Scientist: The target is a bacterial PemK/MazF family toxin from a type II toxin-antitoxin system: MTNYKRGDIVIVSFVFSDESGVKQRPAVIISTDAYHRQRQEVIIQAVTSRTDRILTGDYLIRDWKQAKLVSPSVATGIIRTVKRDMIIRKLGTLSNYDLNEIEHKLISIIGLKRSVAK

The starting antibody Fv, numbered sequentially along each chain, is: VH: EVQLVESGGGLVQPGGSLRLSCAASGFTFKNYSMNWVRQAPGKGLEWVGEITNFLKKTTTHYAESVKGRFTISRDDSKNSLYLQMNSLKTEDTAVYYCARDDQLGNYLVDFEGAMYPWGQGTTVTVSS VL: DIVMTQTPLSLSVTPGQPASISCKSSQSLEDDFGSIYLNWVLQKPGQSPQRLIYEGSFRDSGVPDRFSGSGSGTDFTLKISRVEAEDVGVYYCMQRKKYQTFGQGTKLEIK

Backbone model:
């Protein structure tokens, strides 16, 4: 059983609607070890090399070289639950700084509220 | 170093058959989809077909001009790609290139070498 | 089938002057994740093809910064800010979203 951890950058397979082929993309594992122990799934956040259009919930990865990405990349607000066996391989791991920033964005886009006075 | 070397080209009569090979090295061949691309003398590049190997399923697709006559296969244990060409026509005369699909290469280049490697090509001449 | 249409098919440029090549696809080359399945390929005289630009705008290693790619959706452009003698060859756009399709090619010459 392959052990993926929160913050790992992985390559995931997707099937497009017209069945012309399977495409592969980088993604960030955002699910926890506890989630992984009880399921065959992982929760991922899609990663794109498109840096010219930053949408709400997107985060421009600062330490993309450390994470073993080949170019500046954005962790998008596009979240999926996928079977673990759709993961082709681990590419690298986010820096702690980038993972923390992504977590802040996720809290915002899914409307989680742990209100503390600013 | 990533390398792709085509071989097996030659002179063949119309209606004949020819088998091209592409030897790959310097990367994990089984992880990549592969393509054949050809170029007729004085003409542009034309995609011939692909072979994919995702999710432990091998799938092939072909340009309409070669469908039913050409067959792409691979041997991952020998790091080799093949193109079987049957019922050859004079319009199949071209330089044939094998090329690695850059889909994984766009994300894995710094782990496994070259960006979008092309071979040097092998020449097929279909002539009476 | 995604059809790729290049304009112009031939380009004659004075050294030091800019050049621009247009590529249009019959379908969007974007996906939901923001990827752009458009490459630019150069074939210099007597050589195998080489990739210049991937994902619409990213230069391959060793490609001079006078080359730039831009565009989205169905409309893409390759620009050379200052053409040099070594830029001679045939430029192809190529889509890789649904199998692969090449444009007709644009022959760049120095005048």
């Amino acid at each position: 059983m392959t052990n993926y951890k929160r913050g790992d950058i992985v390559i995931v397979s997707f099937v497009f609607s017209d069945e012309s082929g399977v495409k592969q993309r980088p993604a960030v594992i955002i699910s926890t070890d506890a989630y992984h122990r009880q399921r065959q799934e992982v929760i991922i956040q899609a990663v794109t090399s498109r840096t010219d259009r930053i949408l709400t919930g997107d985060y421009l990865i600062r330490d993309w070289k450390q994470a073993k990405l080949v170019s500046p990349s954005v962790a998008t607000g596009i979240i999926r639950t996928v079977k673990r066996d759709m993961i082709i391989r681990k590419l690298g791991t986010l820096s702690n700084y980038d993972l923390n920033e992504i977590e802040h964005k996720l809290i915002s886009i899914i409307g989680l509220k742990r209100s503390v006075a600013k | 170093e990533v390398q792709l070397v085509e071989s097996g080209g030659g002179l063949v009569q119309p209606g004949g058959s020819l088998r091209l090979s592409c030897a790959a090295s310097g990367f994990t061949f089984k992880n990549y989809s592969m393509n054949w691309v050809r170029q007729a003398p004085g003409k542009g590049l034309e995609w011939v077909g692909e072979i994919t190997n995702f999710l432990k399923k091998t799938t092939t697709h072909y340009a309409e001009s070669v469908k039913g006559r050409f067959t792409i296969s691979r041997d991952d244990s020998k790091n080799s790609l093949y193109l079987q060409m049957n019922s050859l026509k004079t319009e199949d005369t071209a330089v044939y290139y094998c090329a690695r699909d850059d889909q994984l290469g766009n994300y894995l280049v710094d782990f496994e070498g070259a960006m979008y490697p092309w071979g040097q090509g092998t020449t097929v001449t279909v002539s009476s | 089938d995604i059809v790729m249409t290049q304009t112009p098919l031939s380009l004659s440029v004075t050294p030091g002057q800019p050049a621009s090549i247009s590529c249009k696809s019959s379908q969007s080359l974007e996906d939901d994740f923001g990827s752009i399945y458009l490459n630019w390929v150069l074939q210099k005289p007597g050589q195998s093809p080489q990739r210049l630009i991937y994902e619409g705008s990213f230069r391959d290693s060793g490609v001079p910064d006078r080359f730039s790619g831009s565009g989205s959706g169905t409309d893409f452009t390759l620009k050379i800010s200052r053409v040099e003698a070594e830029d001679v060859g045939v430029y192809y756009c190529m889509q890789r979203k649904k199998y692969q399709t090449f444009g007709q090619g644009t022959k760049l010459e120095i005048k």

Colleague: All the structures and binding outcomes here are predicted rather than measured.

Scientist: What does heavy-chain L to I at position 108, in CDR-H3, do?

Colleague: It is expected to reduce affinity. Leucine rests against target L91, and moving the branch nearer the backbone may spoil that fit, but the variant cannot be placed reliably enough to tell. The start remains the incumbent.

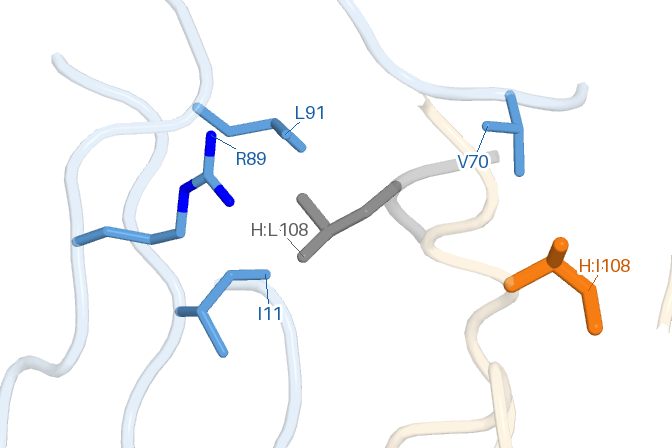
Heavy-chain L to I at position 108, with the old side chain gray, the new one orange, and target I11, V70, R89 and L91 blue. Throughout, dashed lines are the polar contacts of just the one model drawn; the text counts only contacts that most of the models share.

Scientist: And light-chain S to D at position 35, in CDR-L1?

Colleague: The modelled interaction gets stronger, and this becomes the incumbent. Serine hydrogen-bonds to target R25, whereas aspartate forms a salt bridge with it and a hydrogen bond to target T48. A negative charge seems to suit that arginine.

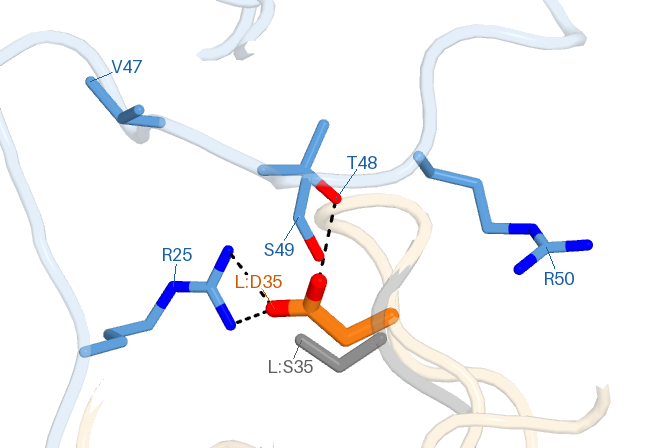
Light-chain S to D at position 35, with target R25 and T48.

Scientist: What about heavy-chain F to N at position 29, in CDR-H1?

Colleague: Predicted binding is essentially unchanged, so the incumbent stays. Neither residue keeps contact with the target. Elsewhere, heavy-chain F54 picks up target V15, while light-chain D32 loses a salt bridge to target R80.

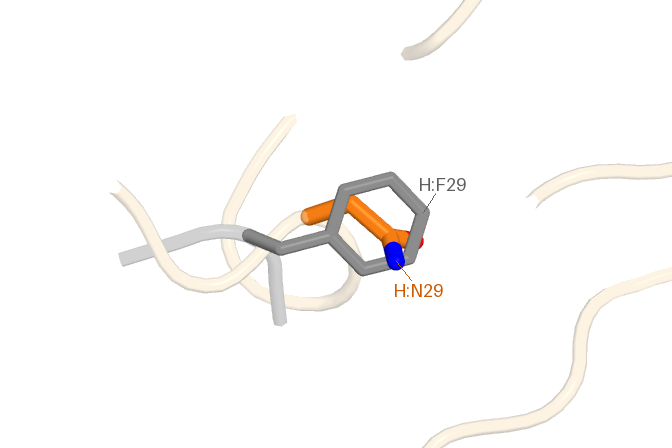
Heavy-chain F to N at position 29, with no target residue near enough to show.

Scientist: Take light-chain D to P at position 35.

Colleague: That is computed to be strongly unfavorable, and aspartate stays. No dependable binding geometry emerges, but proline cannot supply aspartate's bonds to target R25 and T48, and its ring may distort the loop.

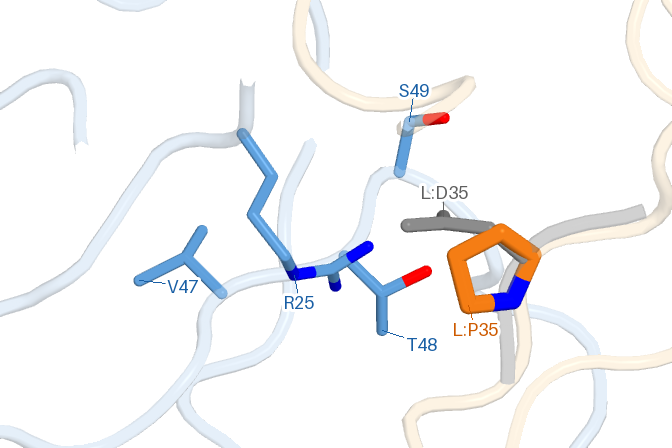
Light-chain D to P at position 35, beside target R25 and T48.

Scientist: This trial pairs light-chain D to E at position 35 with light-chain F to Y at position 58, in CDR-L2.

Colleague: The pair is predicted to bind worse, and neither swap is kept. Glutamate retains the hydrogen bond to target T48 but lies against R25 without a salt bridge, perhaps because it is too long. Tyrosine contacts target S49 and hydrogen-bonds to its backbone, where phenylalanine only grazes S49 and R50. The two effects cannot be separated.

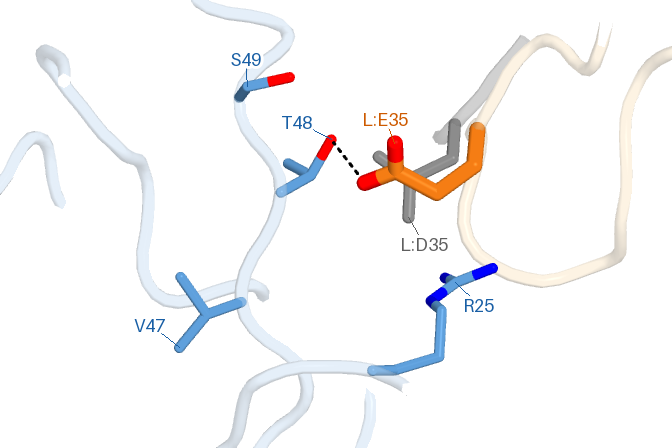
Light-chain D to E at position 35, with target R25, T48 and S49.

Scientist: How does heavy-chain Q to L at position 103, in CDR-H3, fare?

Colleague: It is computed to be about neutral, so glutamine remains. A hydrogen bond to the backbone of target Q24 gives way to packing against that residue, and heavy-chain Y107 gains contacts with target T48, S49 and L69. These changes may cancel out.

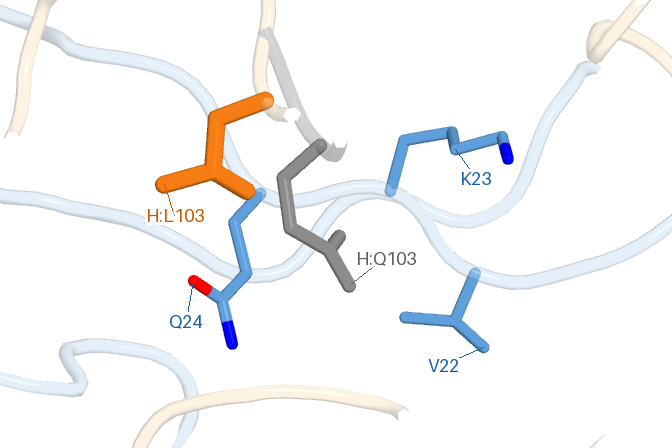
Heavy-chain Q to L at position 103, with target V22, K23 and Q24.

Scientist: And light-chain F to H at position 58?

Colleague: This is expected to enhance affinity greatly, giving a new incumbent. Phenylalanine's glancing contact becomes packing and a hydrogen bond with target S49, so a smaller, polar ring probably suits this loop. Heavy-chain L108 also reaches target R89, and the backbone of light-chain K97 bonds to target S20 and K23, although light-chain D32 loses its bridge to target R80.

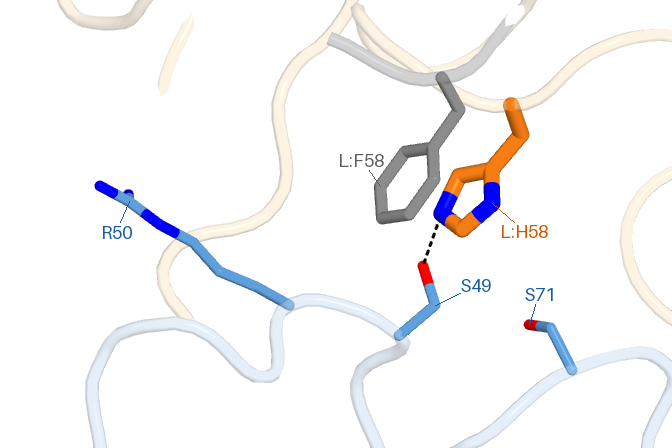
Light-chain F to H at position 58, with target S49, R50 and S71.

Scientist: What happens with heavy-chain L to K at position 108?

Colleague: The modelled interaction gets weaker, and leucine stays. Lysine leaves target R89 and L91 for V70, which heavy-chain V109 no longer touches. Together with the isoleucine result, this suggests that leucine's shape matters as well as its hydrophobicity.

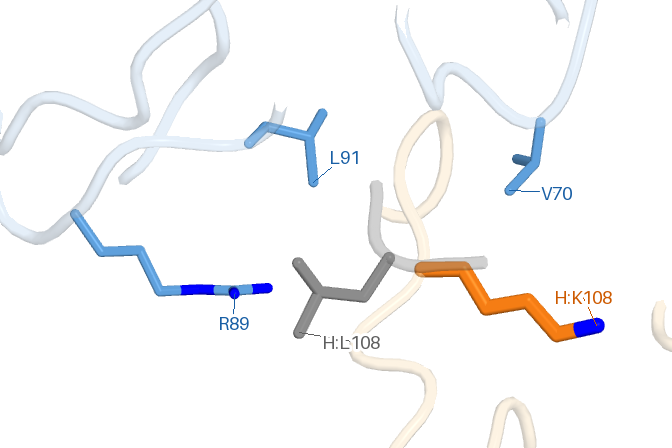
Heavy-chain L to K at position 108, with target V70, R89 and L91.

Scientist: Next door is heavy-chain Y to P at position 107.

Colleague: That variant is predicted to bind far worse and is dropped. Tyrosine covers target I11, R25 and P26, while proline merely brushes V70. Heavy-chain Q103 loses target Q24 and heavy-chain L108 changes partners, so the loop probably rearranges besides losing an aromatic surface.

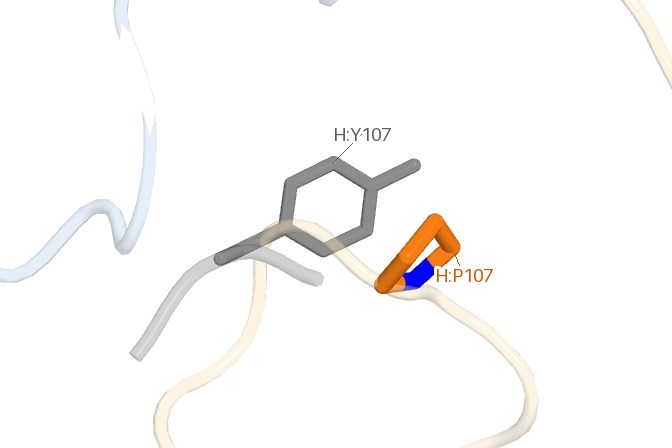
Heavy-chain Y to P at position 107, with the old binder overlaid on the new pose.

Scientist: Suppose heavy-chain V to Y at position 109, in CDR-H3, comes with light-chain D to P at position 35.

Colleague: Together they are expected to reduce affinity sharply, so the incumbent holds. Valine touches target V70, and tyrosine adds I11, P26, L69 and L91. Proline, however, only leans on target R25, without the salt bridge or the bond to T48. The binder shifts, and heavy-chain F54 and L55 lose contacts. Proline's earlier result makes it a likely cause, leaving tyrosine's own effect unknown.

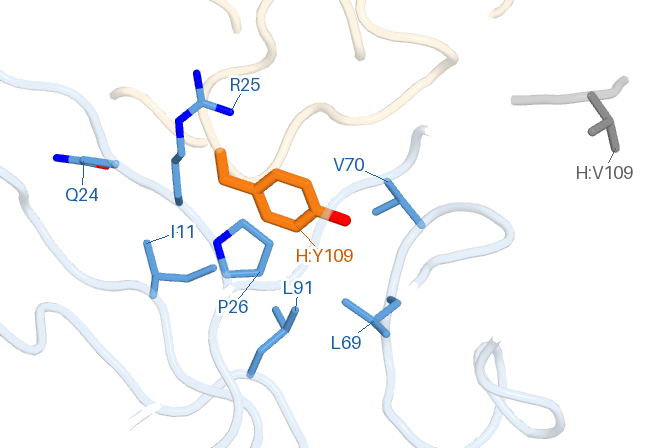
Heavy-chain V to Y at position 109, with target I11, P26, L69, V70 and L91.

Scientist: What of heavy-chain F to N at position 29 with light-chain Y to E at position 37, in CDR-L1?

Colleague: The combination is computed to be favorable, and both swaps enter the incumbent. Tyrosine lies against target K23, whereas glutamate makes a salt bridge with target R25. Heavy-chain F54 gains target F14, V15 and M86 while leaving Q24. The asparagine still has no lasting contact and is about neutral alone in the earlier trial, so glutamate is the likelier contributor.

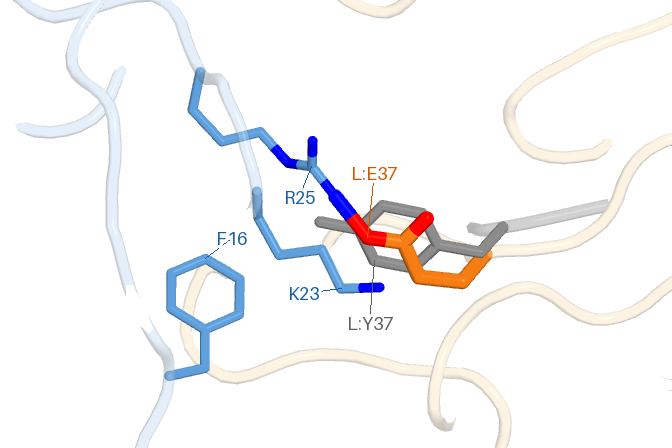
Light-chain Y to E at position 37, with target F16, K23 and R25.

Scientist: And light-chain R to F at position 96, in CDR-L3?

Colleague: It is predicted to bind worse, so arginine remains. The backbone hydrogen bond to target K23 survives, a positive charge near target K23 and R25 disappears, and light-chain E37 gains a bridge to that lysine. All this sounds helpful, so the local contacts don't explain the result. Losses elsewhere may matter: heavy-chain F54 leaves target F14, and light-chain F33 leaves target R80.

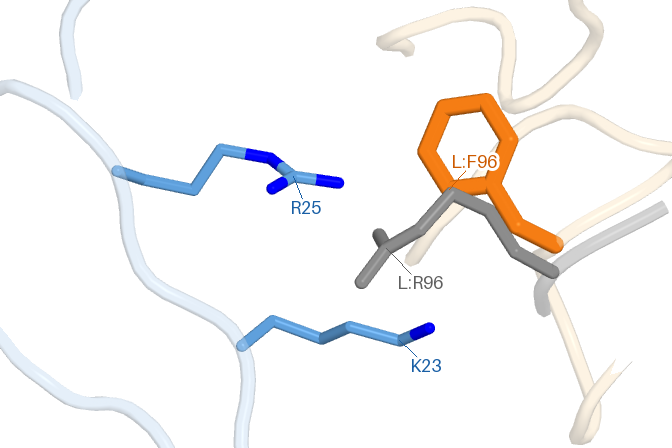
Light-chain R to F at position 96, with target K23 and R25.

Scientist: How about heavy-chain T to W at position 52, in CDR-H2?

Colleague: The swap is computed to be unfavorable and is not kept. Threonine touches target V22, and tryptophan extends to V15 and G21 too. But heavy-chain F54 loses target V22 and heavy-chain Q103 loses target Q24, suggesting that the bulky ring displaces other contacts.

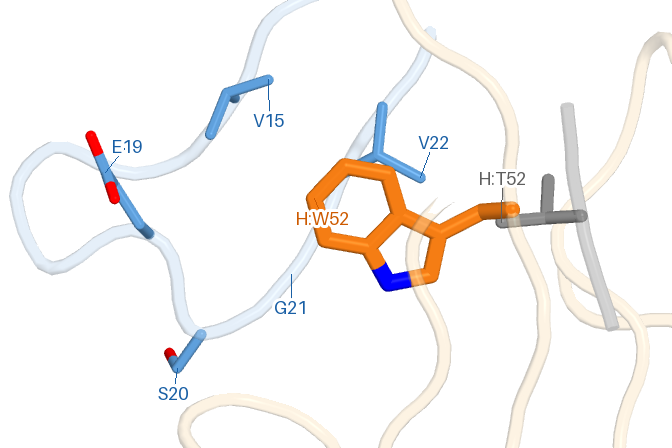
Heavy-chain T to W at position 52, with target V15, G21 and V22.

Scientist: What does light-chain R to Y at position 96 give?

Colleague: A weaker modelled interaction, leaving the incumbent in place. Tyrosine keeps the backbone bond to target K23, while heavy-chain F54 trades target S13, F14 and V15 for Q24. Both aromatic swaps disturb that phenylalanine, though why arginine is preferred remains unclear.

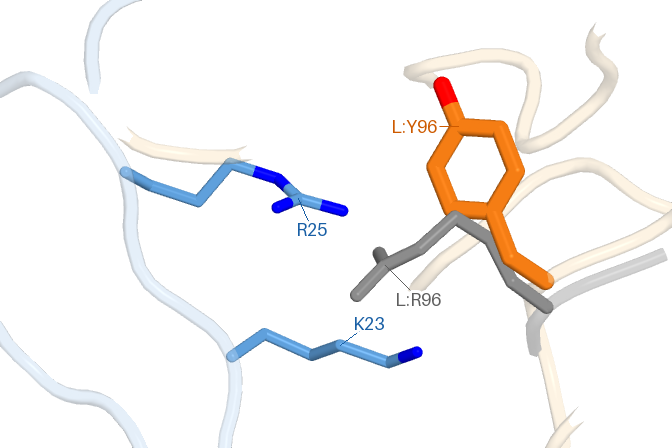
Light-chain R to Y at position 96, beside target K23 and R25.

Scientist: Which design ranks highest overall?

Colleague: The one carrying light-chain D35, E37 and H58 with heavy-chain N29, predicted to bind far better than the start: VH: EVQLVESGGGLVQPGGSLRLSCAASGFTNKNYSMNWVRQAPGKGLEWVGEITNFLKKTTTHYAESVKGRFTISRDDSKNSLYLQMNSLKTEDTAVYYCARDDQLGNYLVDFEGAMYPWGQGTTVTVSS VL: DIVMTQTPLSLSVTPGQPASISCKSSQSLEDDFGDIELNWVLQKPGQSPQRLIYEGSHRDSGVPDRFSGSGSGTDFTLKISRVEAEDVGVYYCMQRKKYQTFGQGTKLEIK

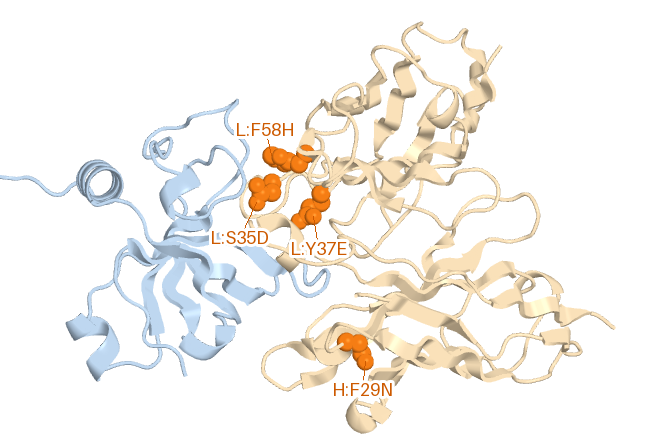
The final complex, with the target pale blue, the binder pale orange and side chains that differ from the start as orange spheres.

Scientist: So what does this target want from a binder?

Colleague: The predictions favor acidic side chains around target R25, supplied by light-chain D31, D35 and E37, and a compact polar ring, light-chain H58, at target S49. They also favor keeping the aromatic heavy-chain Y107 over target I11 and P26, and leucine at heavy-chain position 108 against target R89. Heavy-chain F54 and light-chain F33 provide broad packing around target F14, though no swap tests them, and heavy-chain position 103 accepts glutamine or leucine.

They disfavor proline at light-chain position 35 or heavy-chain position 107, isoleucine or lysine at heavy-chain position 108, tryptophan at heavy-chain position 52, and phenylalanine or tyrosine in place of light-chain R96.